Substitutions in an antibody Fv modelled against a cyclic nucleotide-binding domain-containing protein

The surface that the binder covers is a patch of strands and connecting loops on a cyclic nucleotide-binding domain-containing protein from Rhodobacterales. It is rich in glutamates, with a few basic side chains and exposed aromatic and aliphatic groups among them. Nothing here is measured in a laboratory: structures and outcomes alike are computed predictions.

Target sequence: MAREQEPITVQKGQWIELTNSDVSILTFQVLEGEVEILRSAVQPAGAEKRGWLYGAGEGERAVALDEIAATGGARVWALGMSFPDAIVLVDHA

Starting design: VH: EVQLVESGGGLVQPGGSLRLSCVASGFTFSDYDMNWVRQAPGKGLEWLSYIMDNGSIIYYADSVKGRFTISRDNAKNSMYLQMNSLRAEDTAVYYCVRVSQDYDSPSGAYYFDSWGQGTLVTVSS VL: DIVMTQSPLSLPVTPGEPASISCRSSQSQRPYREIKPDWYLQKPGQSPQLLIYLTSKRFSGVPDRFSGSGSGTDFTLKISRVEAEDVGVYYCMQRDYPLTFGQGTRLEIK

Co-folded model of the target and the binder:
């Protein structure tokens, strides 16, 4: 299957997975709004999980997951922090 | 007119508890994230806690985690800070702070545009 | 946690003259994104008020004699001509949780 860049809508207050498989690196860009980016093997639970804040025009190119967090598995999630919904472009490896 | 009014401060002994309230008016409270920030006498500002507009996401500073609990009641236009196990270093003016967003910018930038007048908490034997 | 360090901590200024306040962030905490601090003024006896957000954007109603600039770890708030109502304590703040403020710069009329 050919790789696609696909915009992901991230609703405020919702954790949405950016990855679709285990990865060692990730490329993403926030197109609209703000999100928190968190390395987690599973969907983050609980009200007190927090990640790194990224706003429109910000992102990472080929960031290693251990630069996001020292541990936490091989998946990456975004928490919507803005209204209207944030939009994140992701390069799925 | 946007107004944030804190109450519930007072004198308390170490180990005691207080509950602070913040009553909002002049805007749709349920559309806004909120923070608590404190300022010890003669000192700078310290962020304490964040709560998302629907209450689903809550953050605490390490200095208060486990002792303080933020909550909100959108039907009453109110935010609360339950403070347990109070210490002398918790002596401060406590501010209720509204988070606004620049909706005309694609960045969705947040900023703290409205602060209450503060309520004083004194923790002393 | 990102540490925000302000200088000077005390700034006496003659009215009509410029003032400049520096804010520096710890570098080890944010290698992969820009820090874009806000600036707040707390006038005597008042709550803090927003002046500048995202490094350089003036908040609504803030006079254009206030300007913010900087990049990397070094940020500056400038007042082109200090007026009496500018007296107070200025704080820079970084926006990643946990939010952190500089220790404040007290501006006084000399």
């Amino acid at each position: 299957m050919a790789r696609e860049q696909e915009p992901i809508t991230v609703q405020k207050g919702q954790w949405i997975e950016l990855t679709n498989s285990d990865v060692s690196i990730l490329t993403f860009q926030v197109l609209e709004g703000e999100v928190e980016i968190l390395r987690s093997a599973v969907q983050p639970a609980g009200a007190e999980k927090r990640g790194w804040l990224y706003g429109a025009g910000e992102g990472e190119r080929a960031v290693a997951l251990d630069e996001i967090a020292a541990t936490g598995g091989a998946r990456v999630w975004a928490l919507g922090m803005s209204f209207p919904d944030a939009i994140v472009l992701v390069d799925h490896a | 007119e946007v107004q944030l009014v804190e109450s519930g401060g007072g004198l308390v002994q170490p180990g005691g508890s207080l509950r602070l309230s913040c009553v909002a008016s002049g805007f749709t409270f349920s559309d806004y994230d909120m923070n608590w920030v404190r300022q010890a006498p003669g000192k700078g500002l310290e962020w304490l806690s964040y709560i998302m507009d629907n209450g689903s996401i809550i953050y605490y500073a390490d200095s208060v985690k486990g002792r303080f609990t933020i909550s909100r009641d959108n039907a009453k236009n109110s935010m609360y800070l339950q403070m347990n196990s109070l210490r002398a270093e918790d002596t401060a003016v406590y501010y209720c702070v509204r988070v606004s967003q620049d909706y005309d910018s694609p960045s969705g930038a947040y900023y703290f545009d409205s602060w209450g007048q503060g309520t004083l908490v004194t923790v002393s034997s | 946690d990102i540490v925000m360090t302000q200088s000077p901590l005390s700034l006496p200024v003659t009215p009509g003259e410029p003032a400049s306040i520096s804010c520096r962030s710890s570098q080890s905490q944010r290698p992969y994104r820009e820090i874009k601090p806000d600036w707040y003024l707390q006038k005597p006896g008042q709550s803090p008020q927003l002046l500048i957000y995202l490094t350089s954007k003036r908040f609504s109603g803030v006079p254009d004699r206030f300007s913010g600039s900087g990049s990397g770890t070094d940020f500056t708030l400038k007042i082109s001509r200090v007026e009496a109502e500018d007296v107070g304590v200025y704080y820079c703040m970084q926006r990643d949780y946990p939010l952190t403020f500089g220790q404040g710069t007290r501006l006084e009329i000399k």

Heavy- and light-chain residues carry the prefixes H: and L:, and target residues carry none. Numbering is sequential along each chain and follows no antibody scheme. In the starting model, the heavy chain covers Lys12, the Ala47–Arg50 loop and the stretch from Leu79 to Phe83, while the light chain lies across Trp52–Glu60. Both chains reach Glu34.

Step 1. For H:D33I/H:Y59F, the predicted affinity shows a steep decline from the starting design. In that design, H:Asp33 in CDR-H1 forms a salt bridge with Lys12. H:Tyr59 in CDR-H2 hydrogen-bonds to Glu36 and the backbone of Lys49, and rests against Glu36, Glu48 and Arg50. Isoleucine has no charge and phenylalanine no hydroxyl, so each substitution removes a polar group that had a partner. The variant cannot be placed on the target reliably, and either loss could be responsible.

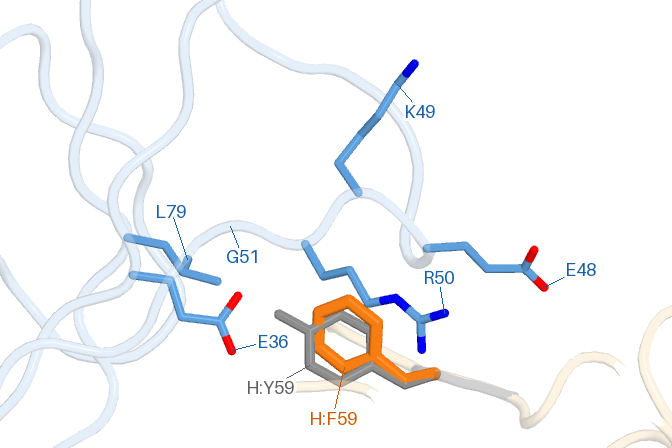
H:Y59F near Glu36, Glu48, Lys49 and Arg50, with the variant laid onto the earlier pose, the old side chain in gray, the new one in orange and target residues in blue. Dashes in these pictures mark polar contacts in a single prediction; the discussion ignores those that don't recur across predictions.

Step 2. With H:D33W/L:D96A in place, the modelled binder appears to underperform the starting design by a wide margin. Again no dependable pose emerges. L:Asp96 in CDR-L3 only grazes Leu53, so alanine has little contact to forfeit, whereas tryptophan puts a bulky neutral ring in place of the carboxylate paired with Lys12. This step and the first both remove H:Asp33, which suggests that its salt bridge matters, although neither isolates it.

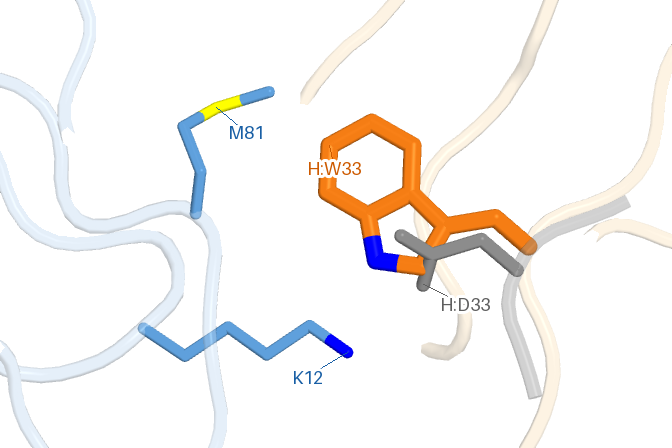
H:D33W beside Lys12 and Met81.

Step 3. What H:A109L produces is essentially unaltered predicted binding. H:Ala109 in CDR-H3 just reaches Glu34, and the longer leucine lies against both Glu34 and Leu53. L:Arg33 also gains contact with Tyr54. However, the salt bridge from L:Arg95 to Glu34 disappears, as does the hydrogen bond from H:Gln101 to the Phe83 backbone. The added packing may simply offset the lost polar bonds, and the starting design is retained.

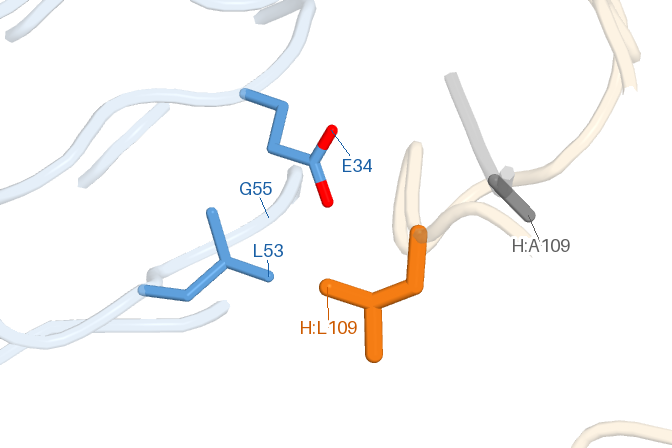
H:A109L with Glu34, Leu53 and Gly55.

Step 4. Against the target, the H:S56G/L:D96N variant is predicted to perform better than the starting design. H:Ser56 in CDR-H2 brushes Gly13 and Ala47, and glycine makes no lasting contact. L:Asn96, unlike the marginally engaged aspartate, packs against Trp52 and hydrogen-bonds to the Leu53 backbone. An amide can donate a hydrogen bond where a carboxylate cannot, and it brings no negative charge to an acidic surface. This is a plausible source of the gain, though the glycine may contribute. Nearby, L:Gln27 meets Trp52 and L:Arg30 meets Glu60, while L:Arg33 gives up its bond to the Leu53 backbone. Both substitutions are carried forward.

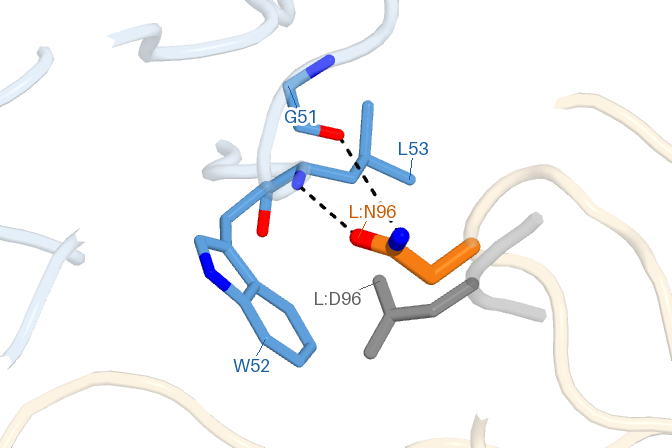
L:D96N alongside Gly51, Trp52 and Leu53.

Step 5. For H:S107G/L:R33I, computed binding worsens relative to the best design so far. Position H:107 skims Gly33, Glu34 and Ala56 as either serine or glycine. In CDR-L1, the long side chain of L:Arg33 spans Trp52 and Tyr54, but the shorter isoleucine reaches only Trp52. The same loop loses the L:Arg30 salt bridge to Glu67 and the backbone hydrogen bond between L:Tyr32 and Gly59. A less well seated CDR-L1 could account for the decline, although a more flexible CDR-H3 cannot be excluded.

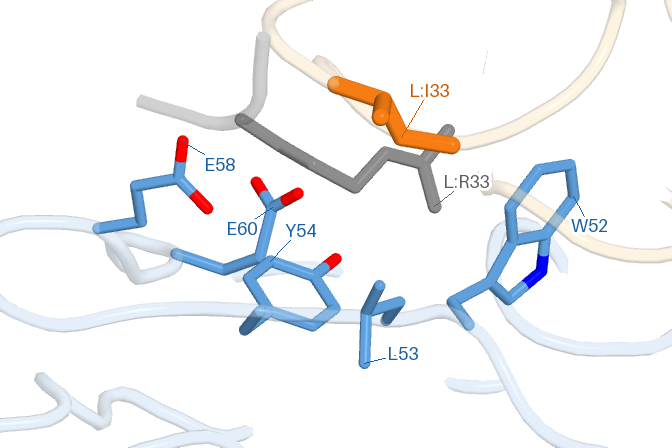
L:R33I with Trp52, Tyr54 and Glu58.

Step 6. The predicted affinity of H:A109P/L:P37V is an improvement over the best design so far. H:Pro109 lacks even the faint Glu34 contact of alanine, and position L:37 in CDR-L1 has no steady partner on the target before or after. H:Tyr110 loses its hold on Met81, and H:Gln101 its bond to the Phe83 backbone, so the contacts do not explain the gain. Adding a proline to one loop and removing one from another may change the shapes those loops prefer. Both substitutions are kept.

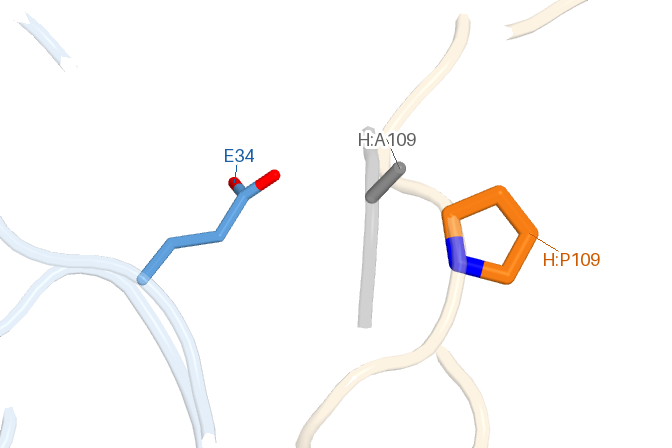
H:A109P and the target's Glu34.

Step 7. With H:I58N/L:R33F in place, the binder is expected to underperform the best design so far. H:Ile58 in CDR-H2 sits at the fringe of Ala47 and Glu48, and asparagine there makes a backbone-to-backbone hydrogen bond with Ala47. L:Phe33 keeps Tyr54 but lets go of Trp52, the reverse of isoleucine in step 5. Despite a few new contacts elsewhere, backbone hydrogen bonds are lost from H:Tyr60 to Arg50, L:Tyr32 to Gly59 and L:Glu34 to Glu58. Arginine may suit L:33 because it covers both aromatic rings and carries a positive charge near glutamates, but both of its replacements come with a second substitution.

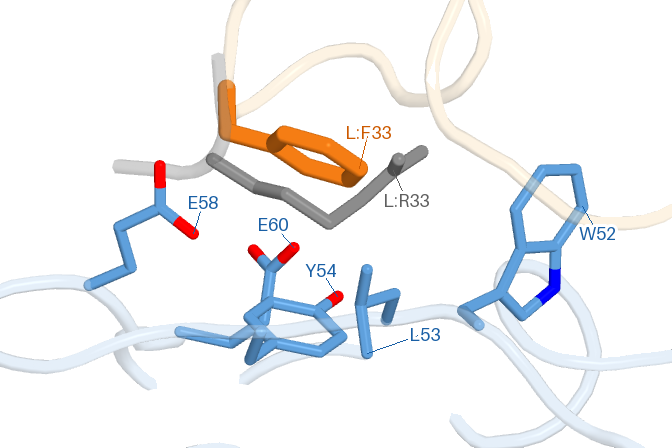
L:R33F with Trp52, Tyr54 and Glu60.

Step 8. L:N96L/L:Y97E produces much weaker predicted binding than the best design so far. Leucine is close to asparagine in size but has no amide. It loses both the bond to the Leu53 backbone and the packing on Trp52, and only brushes Leu53. L:Tyr97 lightly contacts Glu36, Arg50 and Met81, and glutamate is equally peripheral, near Arg50 and Trp52, with no salt bridge to show for its charge. H:Tyr60 and L:Glu34 also lose their backbone bonds. The missing amide and the extra acid on an acidic surface may both count against this variant.

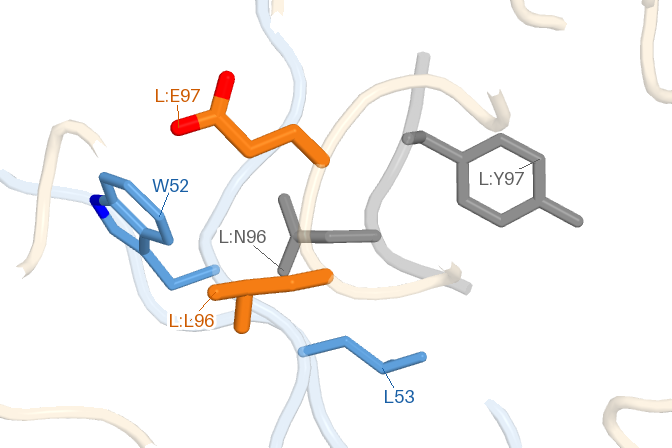
L:N96L/L:Y97E near Trp52 and Leu53, with the old binder laid onto the new pose.

Step 9. The L:Y32F/L:N96Y variant performs far worse in the prediction than the best design so far. L:Phe32 preserves the tyrosine's backbone bond to Gly59 and its packing on Gly59 and Arg61, and adds Glu60, so the hydroxyl seems to do little directly. L:Tyr96 lies on Leu53 and hydrogen-bonds to Glu58, but abandons Trp52 and the Leu53 backbone. The L:Lys36 salt bridge to Glu58 is lost, along with the contacts of H:Tyr60 and L:Pro98 with Arg50. The large ring at L:96 is the likelier cause, perhaps because it displaces the lysine from Glu58.

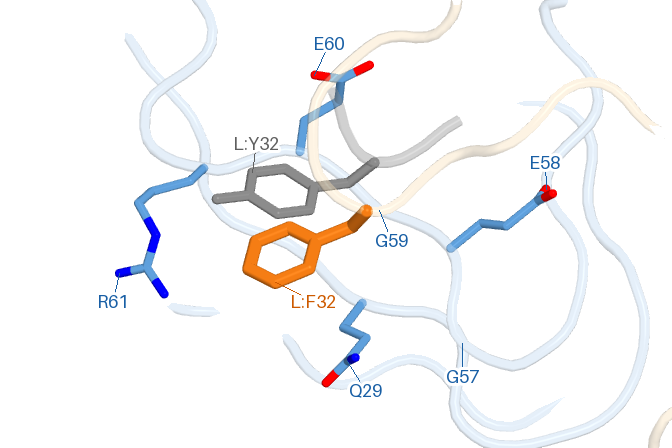
L:Y32F beside Gly59, Glu60 and Arg61.

Step 10. With H:D53N/L:N96S, modelled binding worsens against the best design so far. H:Asp53 in CDR-H2 provides a second salt bridge to Lys12, and the neutral asparagine hardly reaches that lysine. L:Ser96 is polar but apparently too short to reproduce the Trp52 packing or the Leu53 backbone bond. H:Tyr60 again loses its bond to Arg50, though it gains contact with Glu48. Both substitutions look conservative, yet each removes a specific interaction, and their effects cannot be separated.

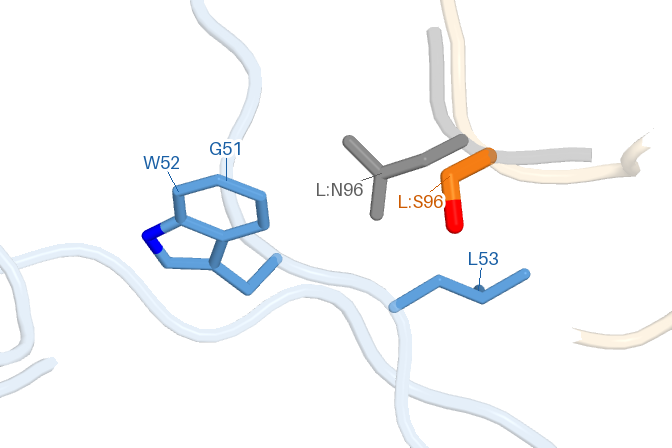
L:N96S alongside Gly51, Trp52 and Leu53.

Step 11. For L:R30G/L:R95W, the expected affinity falls far below that of the best design so far. L:Arg30 in CDR-L1 forms salt bridges with Glu60 and the helical residue Glu67, and glycine keeps no stable contact. L:Arg95 in CDR-L3 pairs with Glu34, whereas tryptophan merely grazes Leu53. The heavy chain picks up packing on Lys49 and Pro84, evidently too little to compensate. The result fits a need for positive charge opposite these glutamates, without showing which arginine matters more.

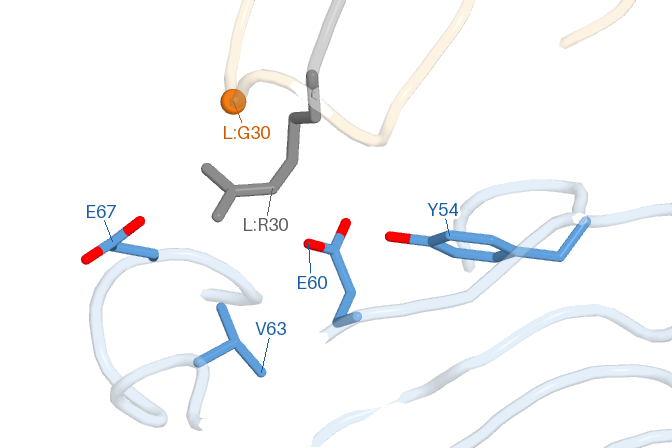
L:R30G with Tyr54, Glu60 and Glu67.

Step 12. With L:T55I in place, the binder is predicted to outbind the best design so far. This single substitution in CDR-L2 exchanges a hydroxyl-bearing side chain for a larger hydrophobic one, and neither holds a contact with the target. The changes appear elsewhere: L:Lys36 and L:Arg95 now lie against Leu53, and H:Asp53 packs against Lys12. The benefit is presumably indirect, perhaps through firmer support of neighbouring loops. The substitution is carried forward.

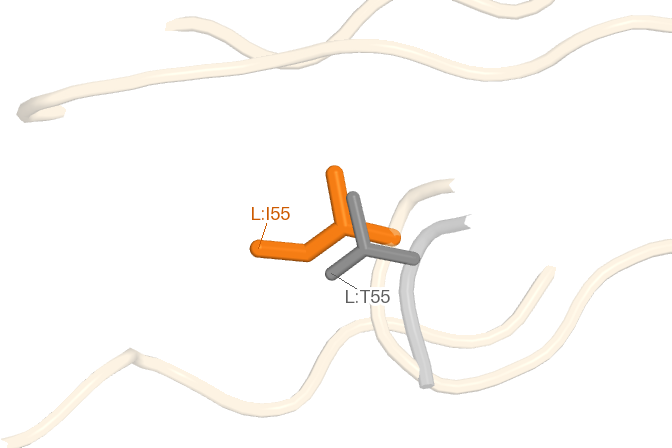
L:T55I, with no target residue close enough to be drawn.

Step 13. What H:D53L/H:Y59L produces is far weaker computed binding than the best design so far. H:Leu53 packs on Lys12 and Phe83 but cannot form the aspartate's salt bridge. H:Leu59 retains Arg50 while losing both the hydrogen bond and the packing that tyrosine makes with Glu36. The binder shifts on the target, giving up the H:Ser107 bond to the Gly33 backbone and light-chain packing on Leu53 and Arg50. Hydrophobic contact seems a poor replacement for polar pairing at one or both of these sites.

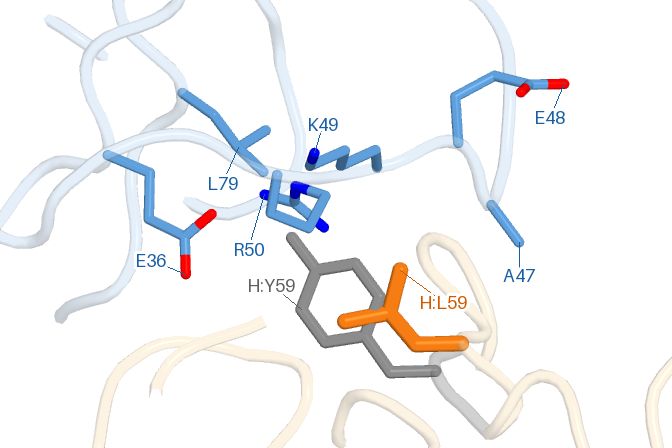
H:Y59L with Glu36, Glu48 and Arg50.

Step 14. Against the target, the H:Y59P variant is predicted to perform far worse than the best design so far. The tyrosine's hydrogen bond to Glu36 and its packing on Glu36 and Arg50 give way to a model with no trustworthy binding position. Here the change at H:59 is sufficient by itself. Proline may distort the local backbone, but it also lacks the hydroxyl, as do phenylalanine and leucine in steps 1 and 13.

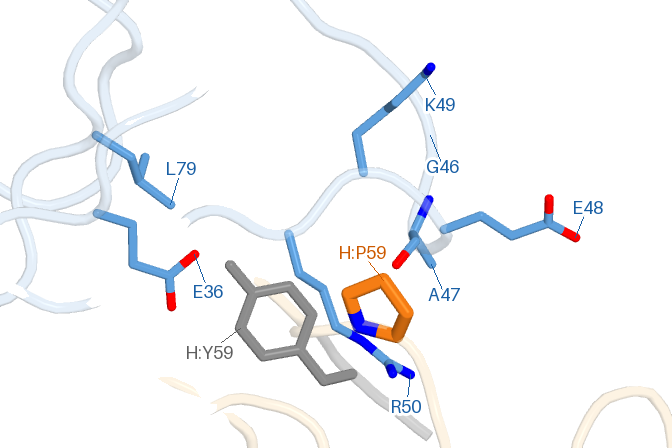
H:Y59P near Glu36, Lys49 and Arg50, with the variant laid onto the earlier pose.

Step 15. With H:P106S, predicted binding worsens relative to the best design so far. H:Pro106 in CDR-H3 rests against Glu32 and Pro84, and its backbone hydrogen-bonds to Ser82. Serine sustains none of these contacts. The H:Ser107 bond to Gly33 also goes, as does the packing of H:Tyr110 on Ser82 and L:Lys36 on Leu53. The proline ring probably both supplies a packing surface and holds the loop in a shape that fits the target.

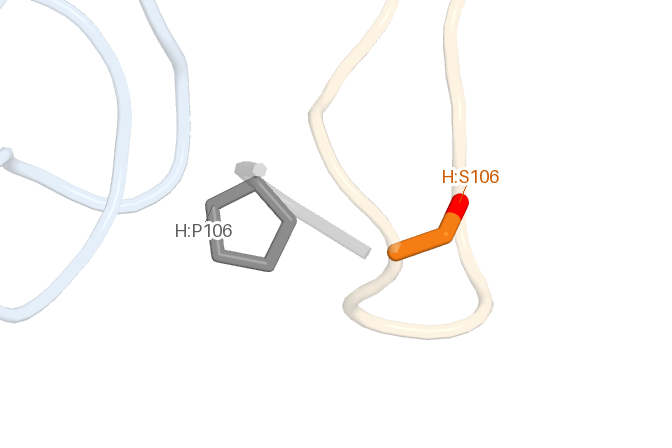
H:P106S, with the old binder laid onto the new pose and no target residue close enough to be drawn.

The best design overall is that of step 12, carrying H:S56G/H:A109P/L:P37V/L:T55I/L:D96N. Its interface is modelled with confidence, and it is predicted to bind far better than the starting design.

Final design: VH: EVQLVESGGGLVQPGGSLRLSCVASGFTFSDYDMNWVRQAPGKGLEWLSYIMDNGGIIYYADSVKGRFTISRDNAKNSMYLQMNSLRAEDTAVYYCVRVSQDYDSPSGPYYFDSWGQGTLVTVSS VL: DIVMTQSPLSLPVTPGEPASISCRSSQSQRPYREIKVDWYLQKPGQSPQLLIYLISKRFSGVPDRFSGSGSGTDFTLKISRVEAEDVGVYYCMQRNYPLTFGQGTRLEIK

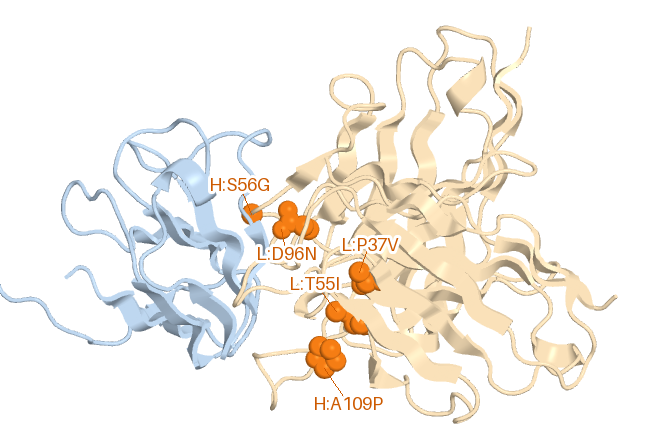
The whole final complex, with the target in pale blue, the binder in pale orange and the side chains that differ from the start as orange spheres.

The predictions favor a binder that matches this target's charges. Acidic side chains at H:33 and H:53 face Lys12, while basic ones at L:30, L:36 and L:95 face Glu60 and Glu67, Glu58, and Glu34, respectively. Along the Trp52–Tyr54 strand, they favor a long arginine at L:33 and a compact, neutral amide at L:96 that can bond to the Leu53 backbone. These preferences are inferred from contacts and paired substitutions. Single substitutions support tyrosine at H:59, against Glu36 and Arg50, and proline at H:106, between Glu32 and Pro84.

Outside the direct contacts, the predictions favor isoleucine at L:55 and, as a pair, proline at H:109 with valine at L:37. They weigh against neutralizing paired charges, replacing hydrogen-bonding side chains with hydrophobic ones, and loosening CDR-H3 at H:106. Extra packing that comes at the cost of existing polar bonds brings no predicted gain.